# Replacements in a minibinder against CbpM

The target is the bacterial chaperone modulatory protein CbpM.

Target sequence: MLSDIHTANYHLSFEELCLSANVSQKTMFELVQNDIAIPVAGAQPPQWLFHVTCVTKVKKAARLNRDLDIGWADLYLVLNLLDEIEQLKNENDQLKQQLGRLL

Starting binder sequence: SSLLELVEDWKKSAAKQVEKLVDRAKSQPSPEAGELAEALLSEFNQKMEEIEEEIDDDDEEKLWAVLAKIIELGQEMMARLRAIIAAHQ

Predicted starting complex, target first:
Amino acid sequence: MLSDIHTANYHLSFEELCLSANVSQKTMFELVQNDIAIPVAGAQPPQWLFHVTCVTKVKKAARLNRDLDIGWADLYLVLNLLDEIEQLKNENDQLKQQLGRLL
Amino acid sequence: SSLLELVEDWKKSAAKQVEKLVDRAKSQPSPEAGELAEALLSEFNQKMEEIEEEIDDDDEEKLWAVLAKIIELGQEMMARLRAIIAAHQ
């Protein structure tokens, strides 16, 4: 029971994810097949659960596909590179903040 | 019936995506990449034929299981094709 309540608070069903990210069911199948959206549970699509953080990634992937015509197969690499860039930017900002405290 | 249409549509979509990466592998300078990709395409087609034998329009649970198998097969093939392309750039 506590596991079920906790899961409902941090997870979305397949349908809920489609609605929250404003993407079609077909788009979601594309993202799952290309390892961009990864179900955390469920053997079949009606039982799939996704972590709520998937909403942002799915929206980003859909925008890149739509606006830049990046194919679904290429999105995996592009999204990984963008994530790495964001991580490096965050680390840089943290170092700048630490340096500013010393100066 | 609408689930059957979804299964049939996804078969085509998965095949299209796999074929696209096979074509990309064949465009690499190394002929080995294309040869490996053609072997994967043959494996994909054979496994898809086996999954197609499980299609039963009268059994919704079976159709969902078929759809899940198609998506899983596509995931496997796409990941292996990406690895071939990366290794032969």

All structures here are computed models of the binder with its target, and all binding outcomes are predictions drawn from them rather than measurements.

Round 1. The binder receives A65->S and R82->Y, both in helix 3. A65 grazes target Q44, while R82 forms a salt bridge with target D35 and rests against target Y76. The predicted effect on binding, judged against the starting sequence, is a reduction. S65 stays marginal, and Y82 hydrogen-bonds to target A73 and D74 instead. These bonds may be a poor substitute for the arginine contacts, although the replacements are not separated here. The start remains the parent sequence, the best design so far.

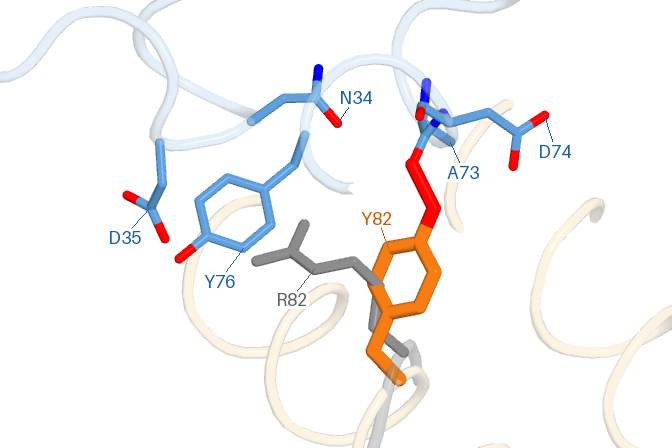
Binder R82->Y near target D35, A73, D74 and Y76, with the old side chain gray, the new one orange and target residues blue. The close-ups each come from a single predicted structure, whose polar contacts are dashed; a bond that most other predictions lack is treated as absent in the text.

Round 2. R24->A replaces a helix 1 arginine of the binder that pairs with target D74. Predicted binding is about level with the parent sequence, which is retained. A24 makes no lasting target contact, suggesting that the salt bridge contributes little, as is common for charge pairs exposed to water.

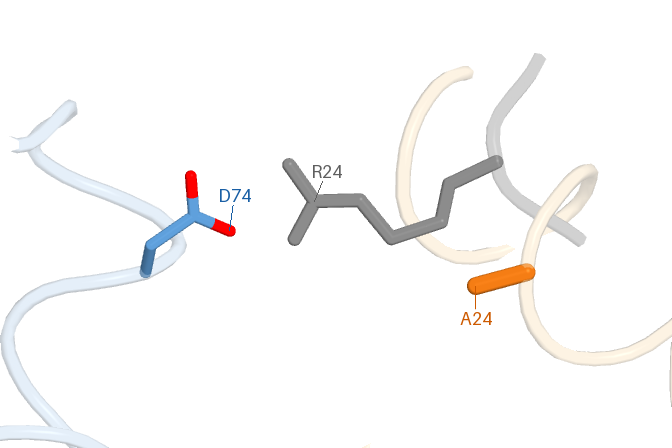
Binder R24->A beside target D74.

Round 3. A65->T is combined with Q75->Y in binder helix 3. A65 lies at the fringe of target Q44, whereas Q75 sits against target Q33 and hydrogen-bonds to target D35 and the V32 backbone. Upon these replacements, the complex is predicted to form far less readily. No reliable binding arrangement emerges. Tyrosine may be too bulky for the glutamine's polar site, but an effect of T65 cannot be excluded.

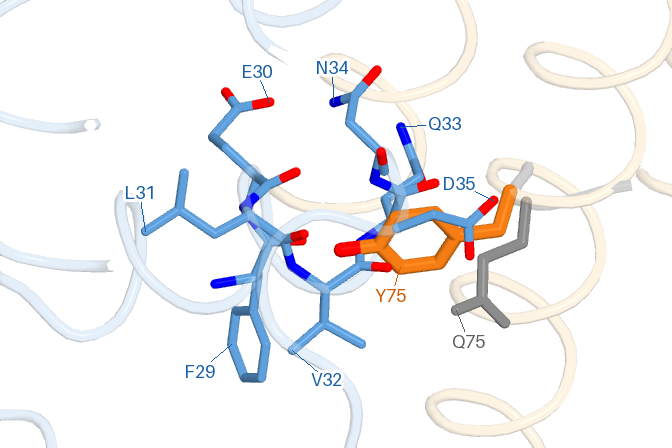
Binder Q75->Y, overlaid on the parent pose, near target V32, Q33, N34 and D35.

Round 4. G74->Y adds an aromatic side chain to binder helix 3, where glycine only brushes target Q33. The computed result is a large loss of binding relative to the parent sequence. The variant cannot be placed on the target with confidence, and a plausible cause is a lack of room for a ring at this position.

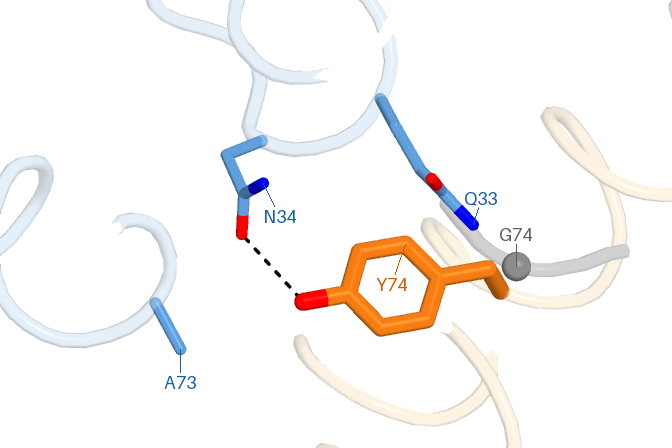
Binder G74->Y with target Q33, N34 and A73.

Round 5. A68->Y enlarges a helix 3 residue of the binder that lies against target Q44. With this replacement, predicted affinity falls steeply. The modeled complex is too uncertain to assign new contacts. Alanine probably lets the helix approach the target loop closely, at a spacing that tyrosine would disrupt.

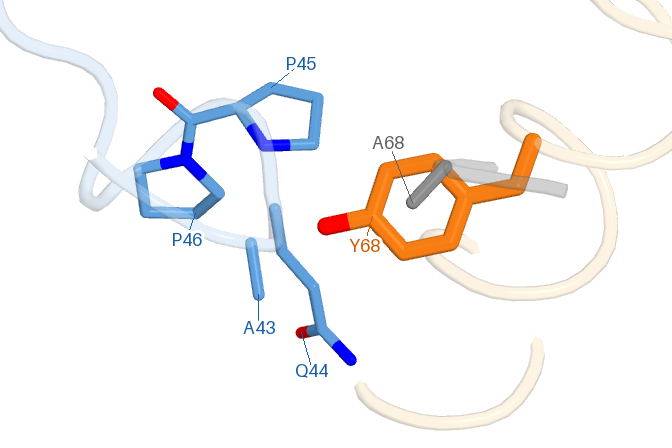
Binder A68->Y with target A43, Q44, P45 and P46.

Round 6. R82->M exchanges the binder arginine that contacts target D35 and Y76 for a flexible, uncharged residue. The effect on modeled binding is an improvement, and the variant becomes the parent sequence. M82 settles against target A73, while binder Q17 loses its hydrogen bond to target N34. In this background, a nonpolar contact with alanine may outweigh the lost salt bridge.

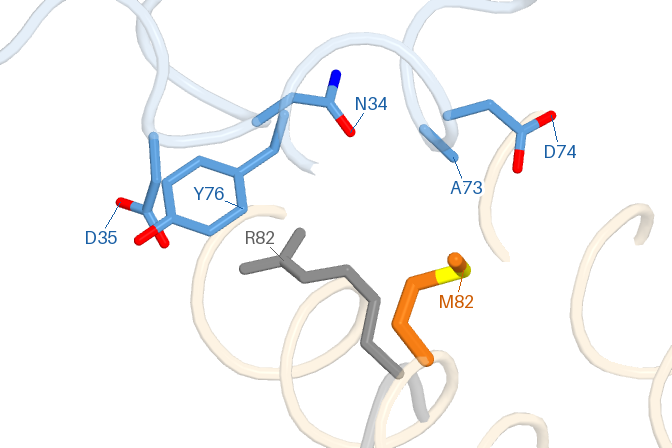
Binder R82->M near target D35, A73, D74 and Y76.

Round 7. The binder takes Q17->S in helix 1 and Q75->K in helix 3. Q17 hydrogen-bonds to target E30, and Q75 engages target V32, Q33 and D35. Predicted binding is sharply down against the parent sequence, and no dependable pose is obtained. Serine may be too short to reach its partner, and lysine, despite the nearby aspartate, cannot both donate and accept hydrogen bonds as an amide does. Either change could be responsible.

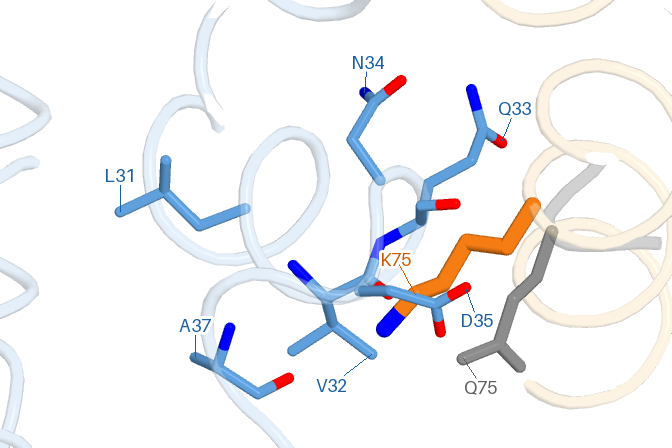
Binder Q75->K, overlaid on the parent pose, near target V32, Q33, N34 and D35.

Round 8. W10->Q in binder helix 1 accompanies W64->F in helix 3. W10 covers target K26, F29, E30 and Q33 and hydrogen-bonds to the last of these, while W64 lies over target Q44, P45 and P46. Upon these replacements, the complex is expected to form more readily, and both are carried forward. Q10 hydrogen-bonds to target E30 and Q33, and F64 keeps the partners of W64. Binder D9 gains a salt bridge to target K26 and binder Q17 a hydrogen bond to target Q33, while binder L21 and Q75 lose packing against target A73 and D35, respectively. The slimmer glutamine may let helix 1 match the target's polar side chains better, but the gain belongs to the pair.

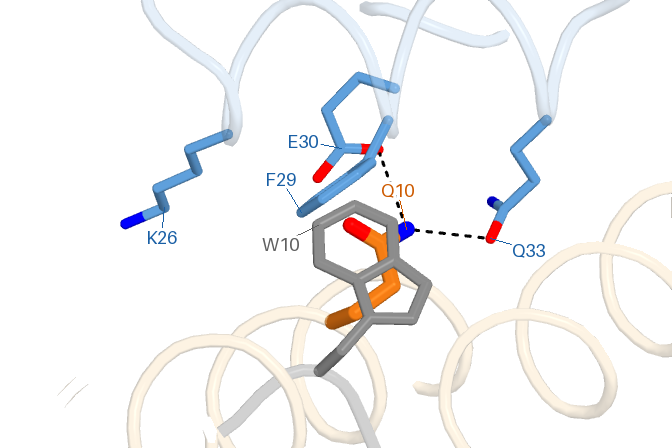
Binder W10->Q with target K26, F29, E30 and Q33.

Round 9. Q17->V is paired with E61->S in the binder. Q17 now hydrogen-bonds to target E30, Q33 and N34 and touches target W72, whereas E61, in helix 3, scarcely reaches target Q44. The predicted result is a large loss of binding relative to the parent sequence. The binder's placement becomes uncertain. Valine's inability to form side-chain hydrogen bonds is the likelier cause, although it is not tested alone.

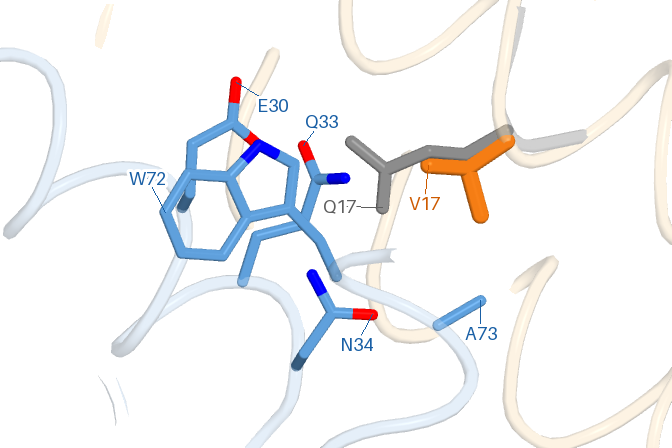
Binder Q17->V, overlaid on the parent pose, near target E30, Q33, N34 and W72.

Round 10. M82->R returns arginine to a binder position where methionine now only skims target A73. With this replacement, predicted affinity rises, and the variant becomes the parent sequence. R82 again pairs with target D35 and rests on Y76. Binder Q17 shifts from target W72 to A73, binder Q75 trades its bond to the target V32 backbone for packing against D35, and binder F64 leaves target P45. The contrast with round 6 suggests that the preference here depends on the background, perhaps because the round 8 replacements leave methionine with little to touch.

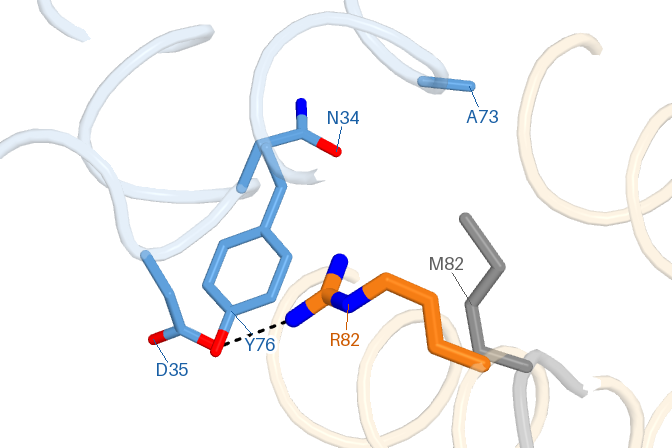
Binder M82->R with target N34, D35, A73 and Y76.

Round 11. A65->S and M78->Y alter binder helix 3, where A65 is marginal to target Q44 and M78 lies against target A73. The predicted effect on binding is a large reduction. S65 remains peripheral, while Y78 contacts target Q33 and N34 and hydrogen-bonds to Q33. Binder Q17 loses its links to target Q33 and A73, and binder R82 loses its salt bridge. Despite some gains elsewhere, the ring appears to intrude on an existing polar network, though S65 may also contribute.

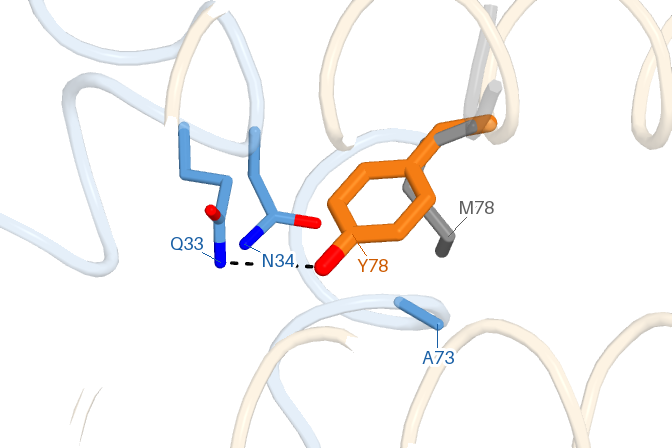
Binder M78->Y with target Q33, N34 and A73.

Round 12. The binder receives E61->T, at the edge of target Q44, and R82->W, at the contact with target D35 and Y76. Computed binding is far below that of the parent sequence. T61 stays peripheral, and W82 makes only glancing contact with target A73 and D74. Tryptophan seems to give up the arginine's interactions for little in return, although the share due to T61 is unknown.

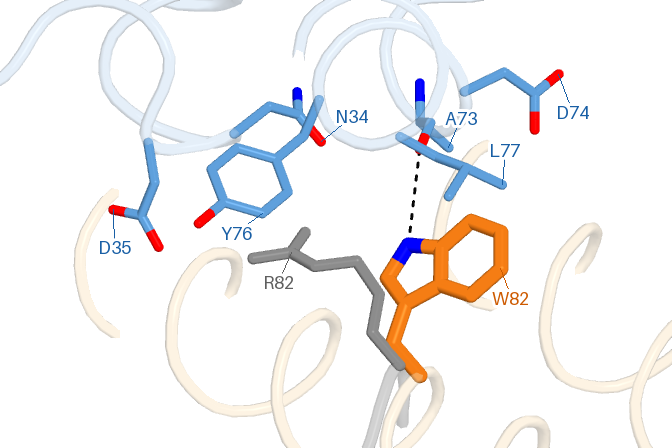
Binder R82->W near target D35, A73, D74 and Y76.

Round 13. R82->Y is now made alone, replacing the binder arginine that engages target D35 and Y76. The complex is predicted to form less readily. Y82 hydrogen-bonds to the backbone of target A73, and binder Q75 regains its bond to the target V32 backbone. These bonds apparently do not compensate for the arginine contacts, in agreement with round 1.

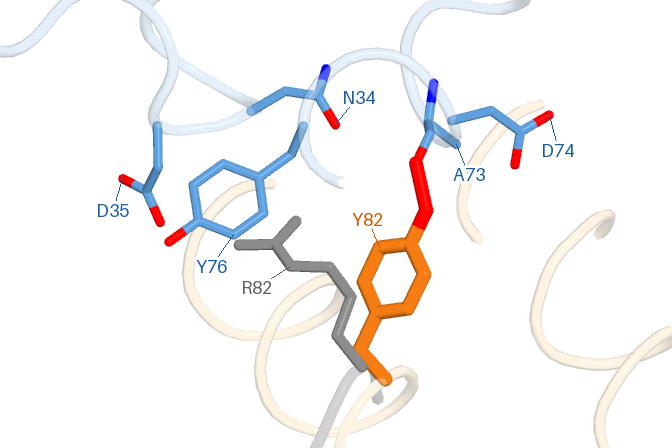
Binder R82->Y with target N34, D35, A73, D74 and Y76.

Round 14. L6->F in binder helix 1 is combined with I70->K in helix 3. L6 rests against target K26 and F29, and I70 hardly meets target Q33. Modeled binding shows a large loss relative to the parent sequence, with no well-defined pose. A rigid ring may fit poorly beside target F29, or lysine may disturb the binder's own hydrophobic packing.

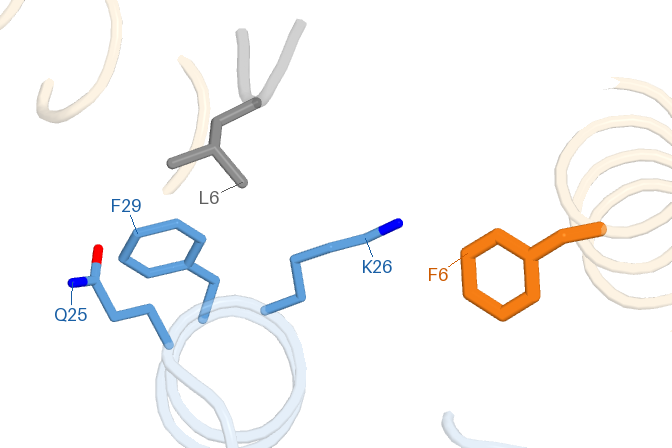
Binder L6->F, overlaid on the parent pose, near target Q25, K26 and F29.

Round 15. R24->Y replaces the binder arginine that forms a salt bridge with target D74. With this replacement, predicted affinity stays roughly where it was, and the parent sequence is kept. Y24 has no persistent target contact. Since alanine behaves similarly in round 2, this salt bridge appears dispensable.

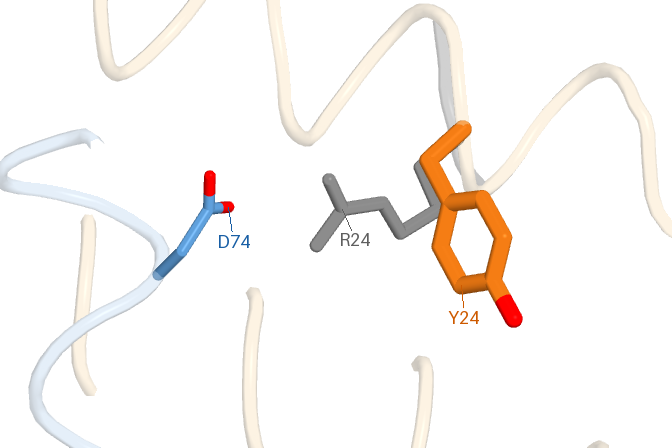
Binder R24->Y beside target D74.

Round 16. L6->D and A14->F both alter binder helix 1. L6 contacts target K26 and F29, while A14 just reaches target Q33. The effect on predicted binding is a large reduction. No trustworthy arrangement of the complex is found. Aspartate would put a charge against the target's phenylalanine ring, and binder F14 could crowd target Q33, so either might account for the loss.

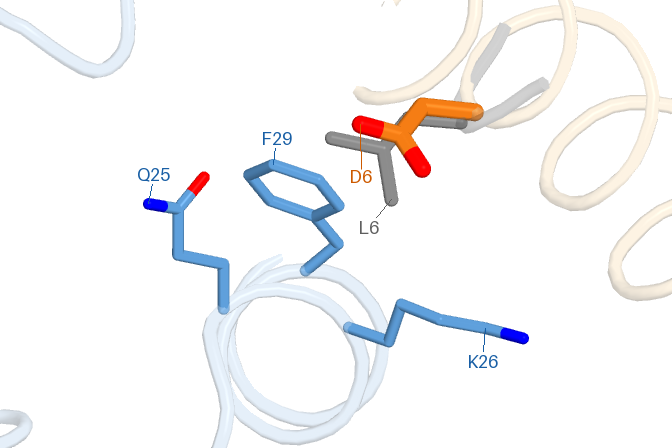
Binder L6->D, overlaid on the parent pose, near target Q25, K26 and F29.

Round 17. Q10->M replaces a binder amide that hydrogen-bonds to target Q33 with a nonpolar side chain of similar length. Predicted binding is down against the parent sequence. M10 lies against target F29 and E30, but binder positions 10 and 17 both lose their hydrogen bonds to target Q33, and binder F64 loses contact with target Q44. Hydrogen bonding to Q33, which tryptophan also provides, probably matters more here than nonpolar contact alone.

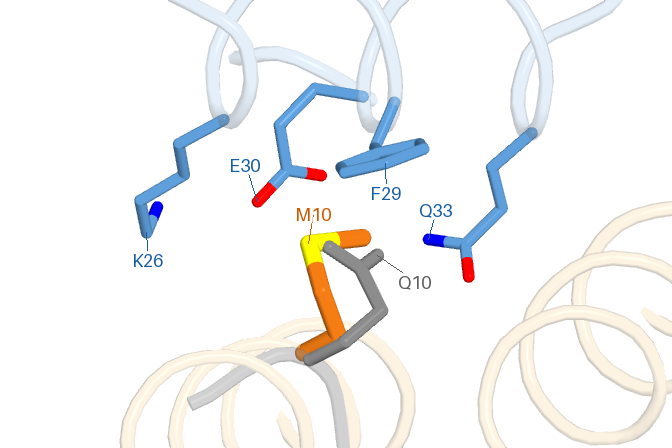
Binder Q10->M with target K26, F29, E30 and Q33.

The best design overall is the parent sequence established in round 10. Because binder position 82 returns to arginine, it differs from the start only by W10->Q and W64->F. It is predicted to bind far better than the start, and its interface is modeled with confidence.

Final binder sequence: SSLLELVEDQKKSAAKQVEKLVDRAKSQPSPEAGELAEALLSEFNQKMEEIEEEIDDDDEEKLFAVLAKIIELGQEMMARLRAIIAAHQ

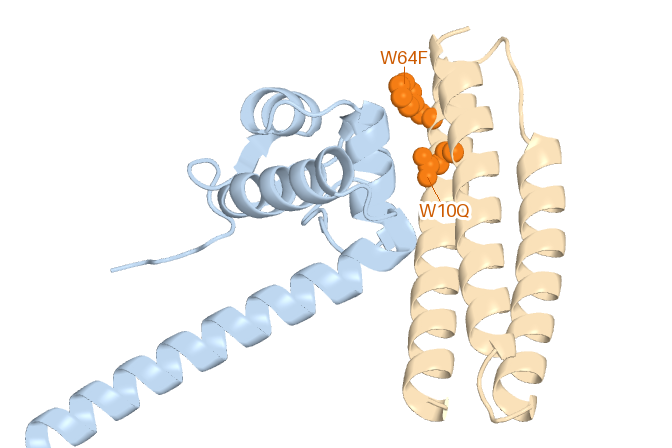
The whole final complex, with the target pale blue, the binder pale orange and the side chains that differ from the start as orange spheres.

The predictions favor a binder whose helices 1 and 3 meet the polar target residues E30, Q33, N34 and D35 with hydrogen-bonding side chains, here Q10, S13, Q17 and Q75. Beside this network, the aliphatic binder residues L6, L67 and I71 surround target F29, although L67 and I71 are never varied. The aromatic F64 and small A68 of the binder lie against the target surface around Q44, and its flexible, nonpolar M78 meets target A73.

Alongside binder Q10 and F64, the predictions prefer arginine at position 82, where it reaches target D35 and Y76, whereas methionine is preferred with the original tryptophans. Binder D9 pairs with target K26, and binder K20 and R24 with target D74, but R24 can be replaced at little predicted cost.

The predictions disfavor tyrosine at binder positions 68, 74 and 82, and methionine at position 10. Paired replacements that remove binder L6, Q17, Q75 or M78, or put tryptophan at 82, also fare much worse, although the individual effects are unresolved. Overall, the models favor preserving the hydrogen bonds around target Q33 and avoiding added bulk where the binder's helices run close to the target.